# Fitting a nanobody to a Rhodospirillales dehydratase

How does a binder grip a surface where greasy side chains, exposed backbone and both kinds of charge lie close together? That was the problem posed by this site on a dehydratase from Rhodospirillales, possibly one domain of a larger protein. Nothing was measured in a lab: every structure and outcome was computed.

Target sequence: MGQTVSKEAYLAMQGEEMAAGSWFHIDQARINQFADATGDHQFIHVDTERAAATPFGTTIAHGFLSLSLLPHLNAEISVKPENVAMQINYGLNKVRFINPVKVGSDVRVRNKILSIEEKGPGRLLITTEVTMDIKGEERPAFIAETLTMTVLEDG

Starting nanobody: QVQLVESGGGLVRPGGSLRLSCAASGSTIDNSVMGWYRQAPGKQRELVARIFPDGRAHYADSVKGRFTISRDNAKNAVYLQMNSLKPEDTAVYYCNAQYVFDEDGYYWGQGTQVTVSS

A model of the two together, with the target as the first chain:
């Protein structure tokens, strides 16, 4: 789990990069479940034989599967202020999918807090640069700029 | 554009009660965080009470047990019932609305004066 700090300490973390998270394994079962949930059964994700004949040599995870892992993977490395009443994934400013995640790969996240803005009493907008690494590869799976709205109980 | 209009302020003796109302227009309050803040002369604006979309409320320690915040989404309004009023409660009371799915979605009313004096 992440870490909870005072509001003052949290605001001071603007510009800091968190320690990288643990490696998370991507198997075919997970890819198939995501395909079922989204209806995206393109052969490159779910058809092992056809995917093996491509330049990738195997099936690959959906880019959006990789992105959707952020709430889970970020929980380990996140820092939040005390007295949070609500946290909402407000959106993203941008995301670029860079390197495909092959089945059997391990991924992890690294976060850098770009800014923390007070948008009203006890209402913080956090902009974070998120990089998903692929173990053994120099190019990440993706780089994204995420937006989180955090509302404090005692704003 | 969202507008918030407070009413119900006035002069009251210590130990008395007042009920403040805040009528919202321009958007529904159904999914907003509503709050009451107050500012006494020479002091910083401070939180009095907040009420979240699910109905959970948070109160400043100085008003717990005496004040109750409530919302009526059908009337697009939020209320502050103030009981056992003290001279220390004298302030301008402001309604605040926060629409958490809108980056710039926070709004203030113009305030209503509450004066508690013998």
């Amino acid at each position: 789990m992440g870490q909870t700090v005072s509001k003052e300490a949290y605001l001071a973390m603007q510009g800091e990069e968190m320690a990288a998270g643990s490696w998370f394994h991507i198997d075919q079962a997970r890819i198939n479940q995501f395909a079922d949930a989204t209806g995206d059964h393109q052969f490159i994700h779910v058809d092992t034989e056809r995917a093996a004949a491509t330049p990738f040599g195997t099936t690959i995870a959906h880019g959006f599967l990789s992105l959707s892992l952020l709430p889970h993977l970020n929980a380990e490395i996140s820092v939040k202020p005390e007295n949070v009443a609500m946290q909402i994934n407000y959106g993203l400013n941008k995301v670029r999918f860079i390197n495909p995640v092959k089945v059997g790969s391990d991924v992890r996240v690294r976060n850098k807090i770009l800014s923390i803005e007070e948008k009203g009493p006890g209402r913080l907008l956090i902009t974070t640069e998120v990089t998903m690494d692929i173990k053994g590869e120099e190019r990440p799976a993706f780089i994204a700029e995420t937006l989180t709205m955090t509302v404090l109980e005692d704003g | 554009q969202v507008q918030l209009v407070e009413s119900g302020g006035g002069l009251v003796r210590p130990g008395g009660s007042l009920r403040l109302s805040c009528a919202a227009s321009g958007s529904t309050i159904d999914n907003s965080v509503m709050g009451w803040y107050r500012q006494a002369p020479g002091k910083q604006r401070e939180l009095v009470a907040r009420i979240f979309p699910d109905g959970r409320a948070h109160y400043a320690d100085s008003v717990k047990g005496r004040f109750t915040i409530s919302r009526d989404n059908a009337k697009n309004a939020v209320y502050l019932q103030m009981n056992s009023l003290k001279p220390e409660d004298t302030a301008v009371y402001y309604c605040n609305a926060q629409y958490v799915f809108d980056e710039d979605g926070y709004y203030w009313g113009q305030g209503t004066q509450v004066t508690v004096s013998s």

Numbering runs sequentially along each chain, without antibody conventions. The target offered hydrophobic strand residues such as Ile88 and Val151, a turn flanked by Lys119 and Arg123, and an acidic tail at Glu153 and Asp154. A script chose the binder's mutations, and each candidate was built on and compared with the best design so far, the incumbent.

## The target's turn and tail

The first candidate, Y106D in CDR3, was predicted to bind better and became the incumbent. Tyrosine had rested against the target's Lys119 and Gly120; aspartate kept only Gly120, while the binder's Phe52 gained contact with the target's Glu153. An acid plausibly suited this basic neighborhood, although it formed no salt bridge.

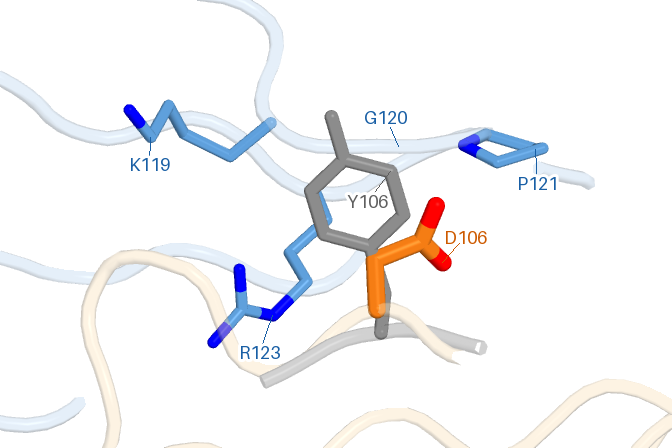
Y106D beside the target's Lys119, Gly120, Pro121 and Arg123, with the old side chain gray, the new one orange and target residues blue. Here and below, any dashes link polar atoms that lie close in one sampled model; the text follows the consensus of the predictions, so the two can differ.

H58Y, in CDR2, left the ranking essentially unchanged and was set aside. Either ring lay against the target's Glu153 and Asp154, so tyrosine apparently added little. Elsewhere, the binder's Val100 lost touch with the target's Ile88.

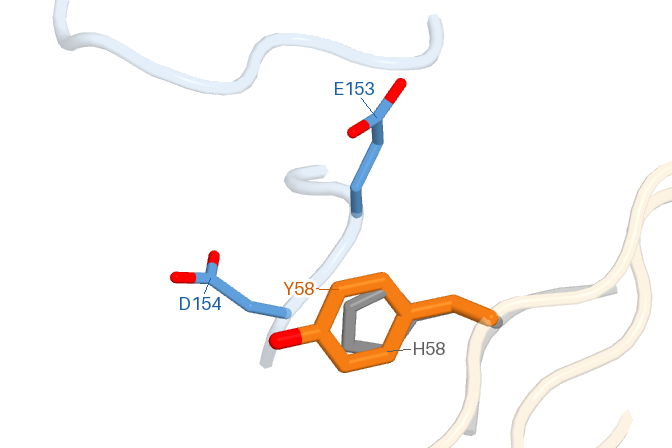
H58Y beside the target's Glu153 and Asp154.

## Across the target's strands

F101G, in CDR3, ranked level with the incumbent, which stayed. Phenylalanine had leaned on the target's Ile88, whereas glycine only grazed Ile88 and Tyr90. Losing a whole ring so cheaply suggested that it had contributed little.

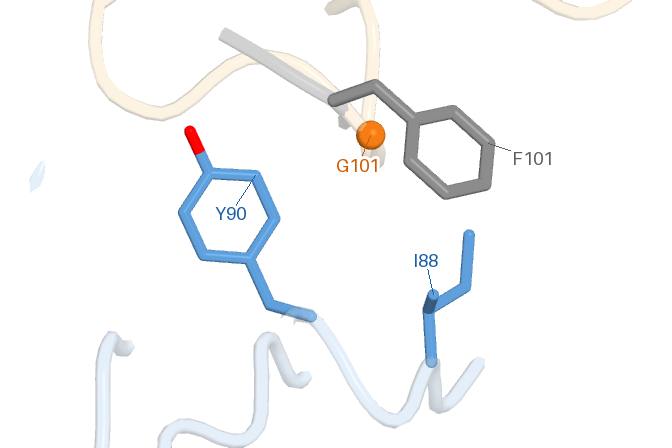
F101G near the target's Ile88 and Tyr90.

The CDR3 pair Y99S and E103L also made no clear difference and was dropped. Serine preserved the backbone hydrogen bond from position 99 to the target's Arg123. Leucine gave up glutamate's salt bridge to the target's Lys119, but escaped the like charge of Glu117 and still packed against Tyr90 and Leu125. The backbone bond to Tyr90 passed from binder residue 103 to Val100. Gains and losses may have cancelled.

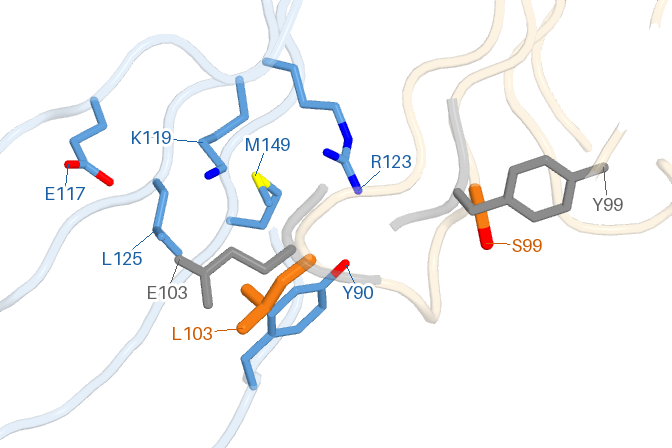
Y99S and E103L among the target's Tyr90, Glu117, Lys119, Arg123, Leu125 and Met149.

With P53I, in CDR2, predicted binding held steady and the incumbent remained. Isoleucine, like proline, only brushed the target's Met86, so the extra hydrophobic bulk seemed to find little to cover.

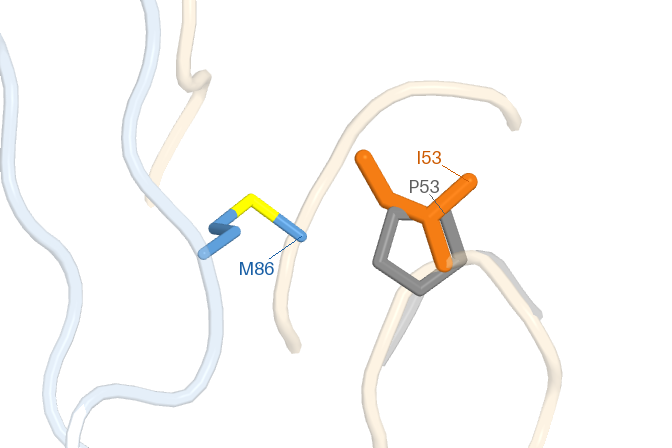
P53I near the target's Met86.

Combining V33E in CDR1 with H58Y ranked far lower and was rejected. No reliable binding arrangement emerged, leaving no new contacts to read. Since H58Y alone had been neutral, suspicion fell on V33E. Valine had sat at the fringe of the target's Met86 and Val151, where a carboxylate might lose water without finding a partner.

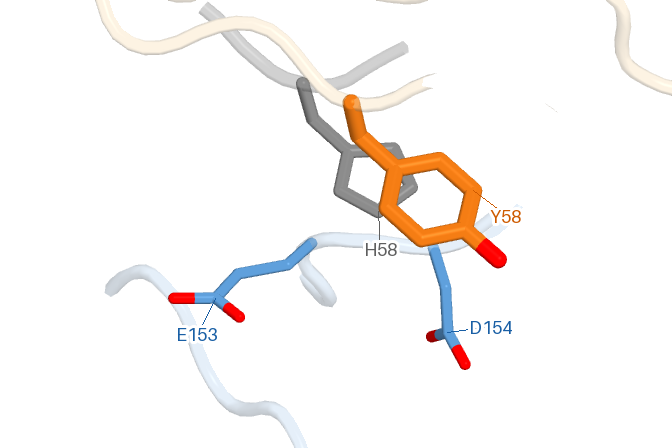
H58Y, one of this candidate's mutations, with the target's Glu153 and Asp154.

F101E ranked about the same as the incumbent and was not kept. The binder's contact with the target's Ile88 at this position gave way to a faint touch on Tyr90. The charge was perhaps tolerated because it could stay in water.

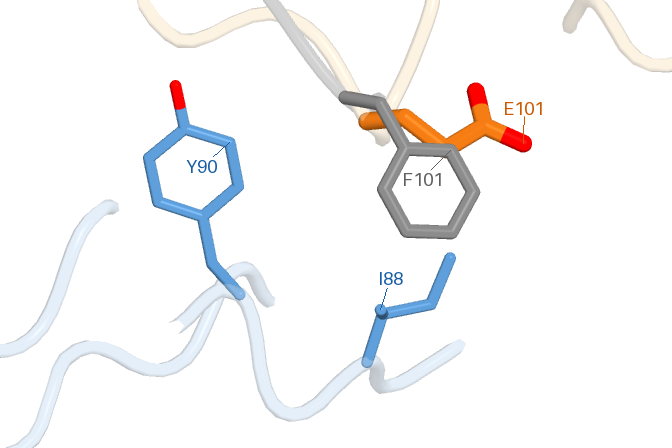
F101E near the target's Ile88 and Tyr90.

## Around the target's Pro121 and Ile88

Together, Q98L and D106Q in CDR3 were predicted to bind worse and were discarded. Leucine still met the target's Arg123 but lacked glutamine's hydrogen bond to the Pro121 backbone. At binder position 106, contact with the target's Gly120 survived while the negative charge disappeared. Either mutation could have been responsible.

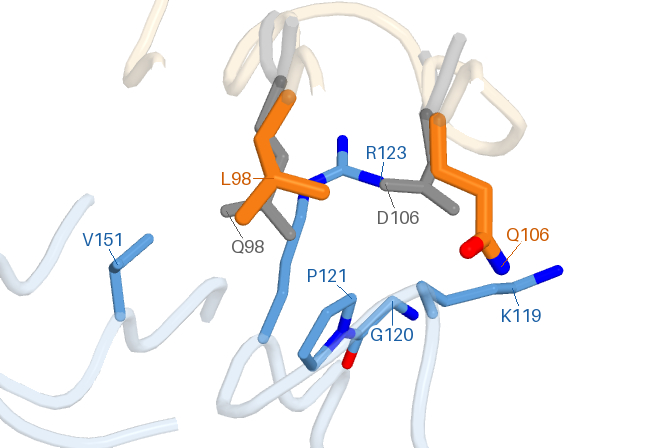
Q98L and D106Q with the target's Lys119, Gly120, Pro121, Arg123 and Val151.

F101Y brought no appreciable change in rank, so the incumbent stood. Tyrosine covered the target's Ile88 as phenylalanine had, and its hydroxyl found no hydrogen-bond partner on the target.

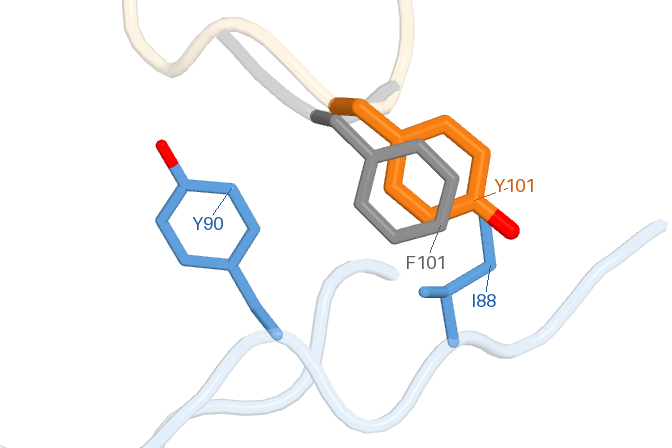
F101Y beside the target's Ile88 and Tyr90.

F52M in CDR2, paired with F101W, ranked higher, and both mutations were carried forward. Methionine retained phenylalanine's contact with the target's Ala85 but not Glu153, and tryptophan took over the packing on Ile88. The binder's Arg56 gained a hydrogen bond to the Ala85 backbone. A flexible methionine may have let CDR2 settle, or the broader ring may have helped; this candidate could not separate the two.

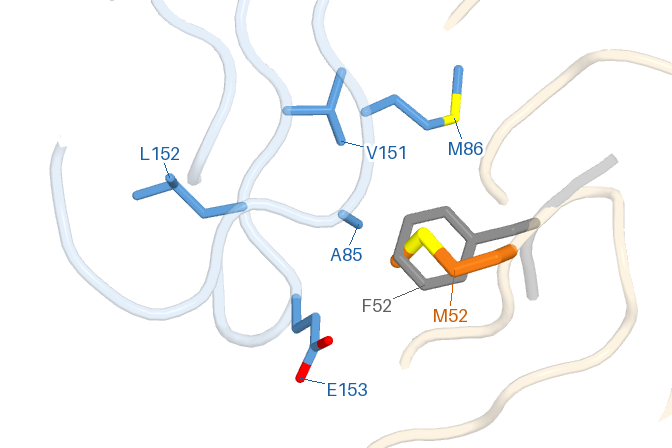
F52M with the target's Ala85, Met86, Val151, Leu152 and Glu153.

Q98G was predicted to bind better and became the new incumbent. Glycine surrendered the hydrogen bond to the target's Pro121 and scarcely reached Arg123. Meanwhile, the binder's Arg50 gained a hydrogen bond to the target's Glu153 backbone and contact with Asp154, and Met52 reached Glu153. Removing the side chain may have let the binder seat more closely against the tail, outweighing what CDR3 lost.

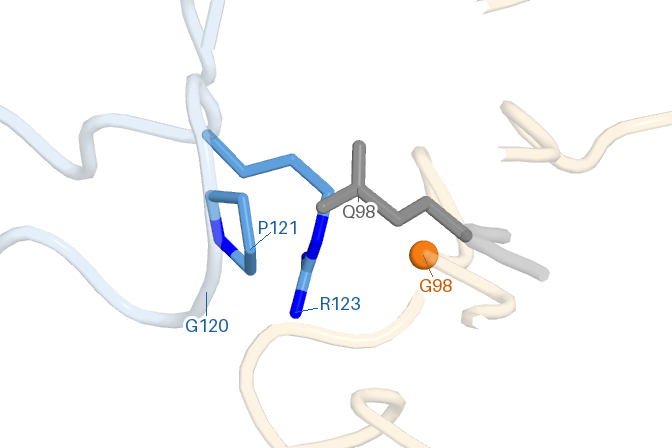
Q98G beside the target's Gly120, Pro121 and Arg123.

## Where CDR2 and CDR3 met the target

M52F with V100F ranked lower and was not adopted. The rings touched the same target residues as their predecessors: Ala85, Val151 and Glu153 from position 52, and Met86, Ile88 and Val151 from position 100. However, the binder's Pro53 left Met86, and Arg56 traded its Ala85 backbone bond for a salt bridge with Glu153. The added bulk around Val151 may have nudged CDR2 away, though neither mutation was isolated.

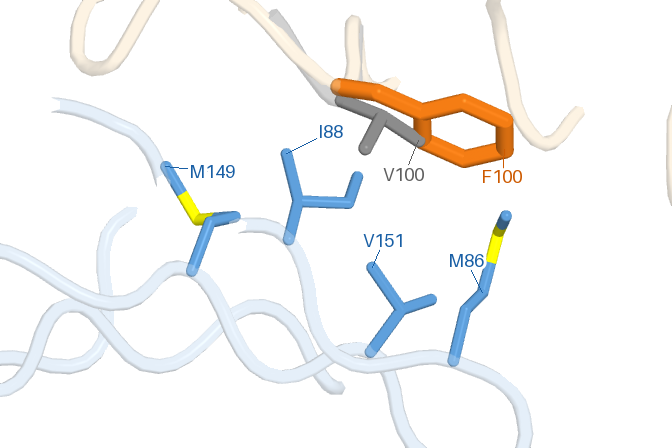
V100F against the target's Met86, Ile88, Met149 and Val151.

Predicted binding worsened with G98L, so glycine stayed. Leucine added packing on the target's Gly120 and Pro121, but the binder's Arg50 lost its hydrogen bonds to the Leu152 and Glu153 backbone, along with its Asp154 contact. This fitted the idea that bulk at position 98 hindered the grip on the tail.

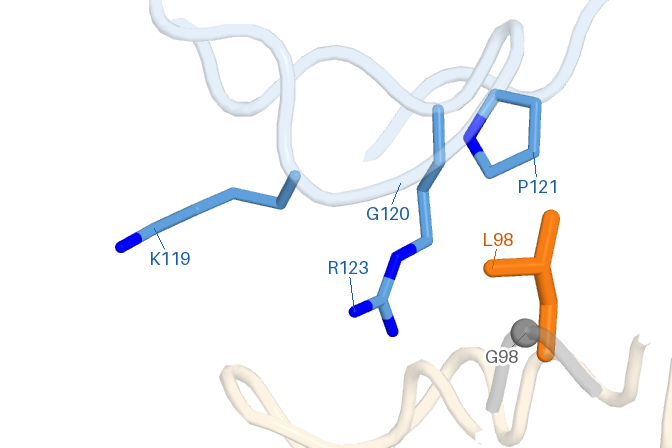
G98L beside the target's Lys119, Gly120, Pro121 and Arg123.

Y99D with W101F ranked far lower, leaving the incumbent in place. Aspartate kept the backbone bond to the target's Arg123 and phenylalanine still met Ile88, but the binder's Glu103 stopped packing on the target's Lys119 and Leu125. Position 101 had been forgiving, and serine had been tolerated at 99, so another acid in an already acidic loop was the likelier cause. The contacts did not explain the size of the drop.

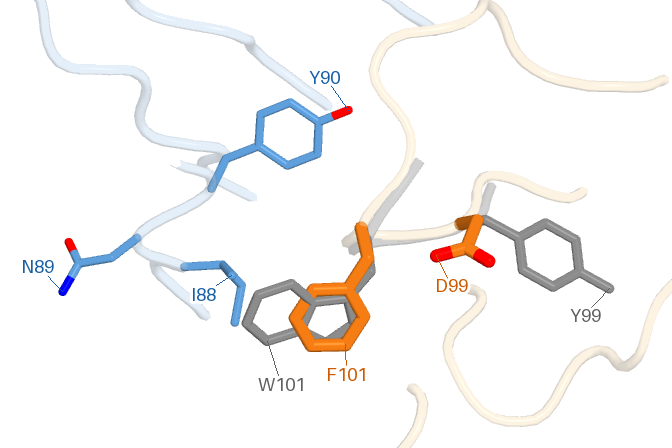
Y99D and W101F, shown with the target's Ile88, Asn89 and Tyr90.

N96S, at the base of CDR3, was predicted to bind far worse and was rejected. Asparagine had nestled against the target's Pro121; with serine, the model could not place the binder reliably. The shorter side chain may have left Pro121 poorly cradled or unsettled the loop.

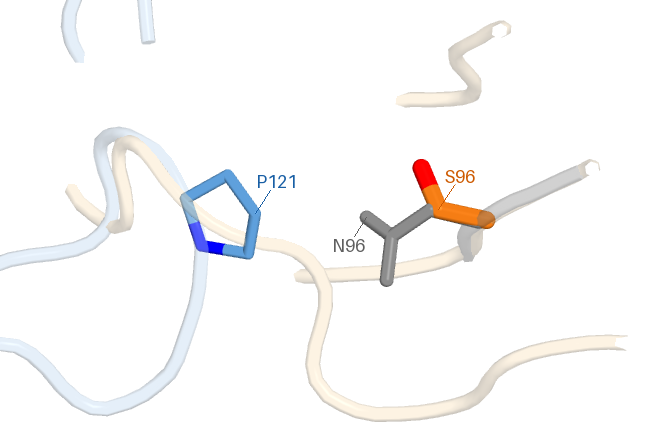
N96S laid onto the earlier design's pose, beside the target's Pro121.

## What this target asked of a binder

The best design carried F52M, Q98G, F101W and Y106D. It ranked far higher than the start, with a confidently predicted interface.

Final nanobody: QVQLVESGGGLVRPGGSLRLSCAASGSTIDNSVMGWYRQAPGKQRELVARIMPDGRAHYADSVKGRFTISRDNAKNAVYLQMNSLKPEDTAVYYCNAGYVWDEDGDYWGQGTQVTVSS

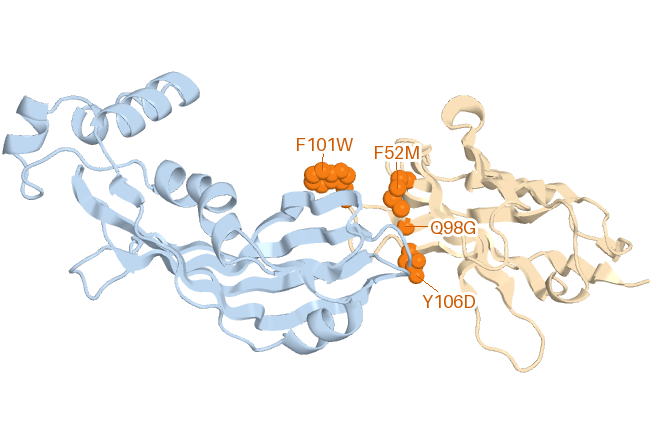
The final complex, with the target pale blue, the binder pale orange and side chains that differ from the start as orange spheres.

The predictions favored a binder that held the target's turn and tail at once. At the turn, the binder's Tyr37, Asn96 and Trp108 surrounded Pro121, while the CDR3 backbone hydrogen-bonded to Arg123. Acidic Glu103 and Asp104 paired with the target's Lys119, although the Glu103 bridge appeared dispensable, and aspartate beat tyrosine at binder position 106. At the tail, the binder's Arg50 bonded to the Leu152 and Glu153 backbone, apparently helped by glycine at 98.

Across the target's hydrophobic strands, the predictions favored modest nonpolar side chains, Met52 and Val100, with Trp101 occupying a tolerant position. They argued against leucine at 98 and serine at 96 and, less certainly because the mutations came in pairs, against acids at 33 or 99 and rings at both 52 and 100.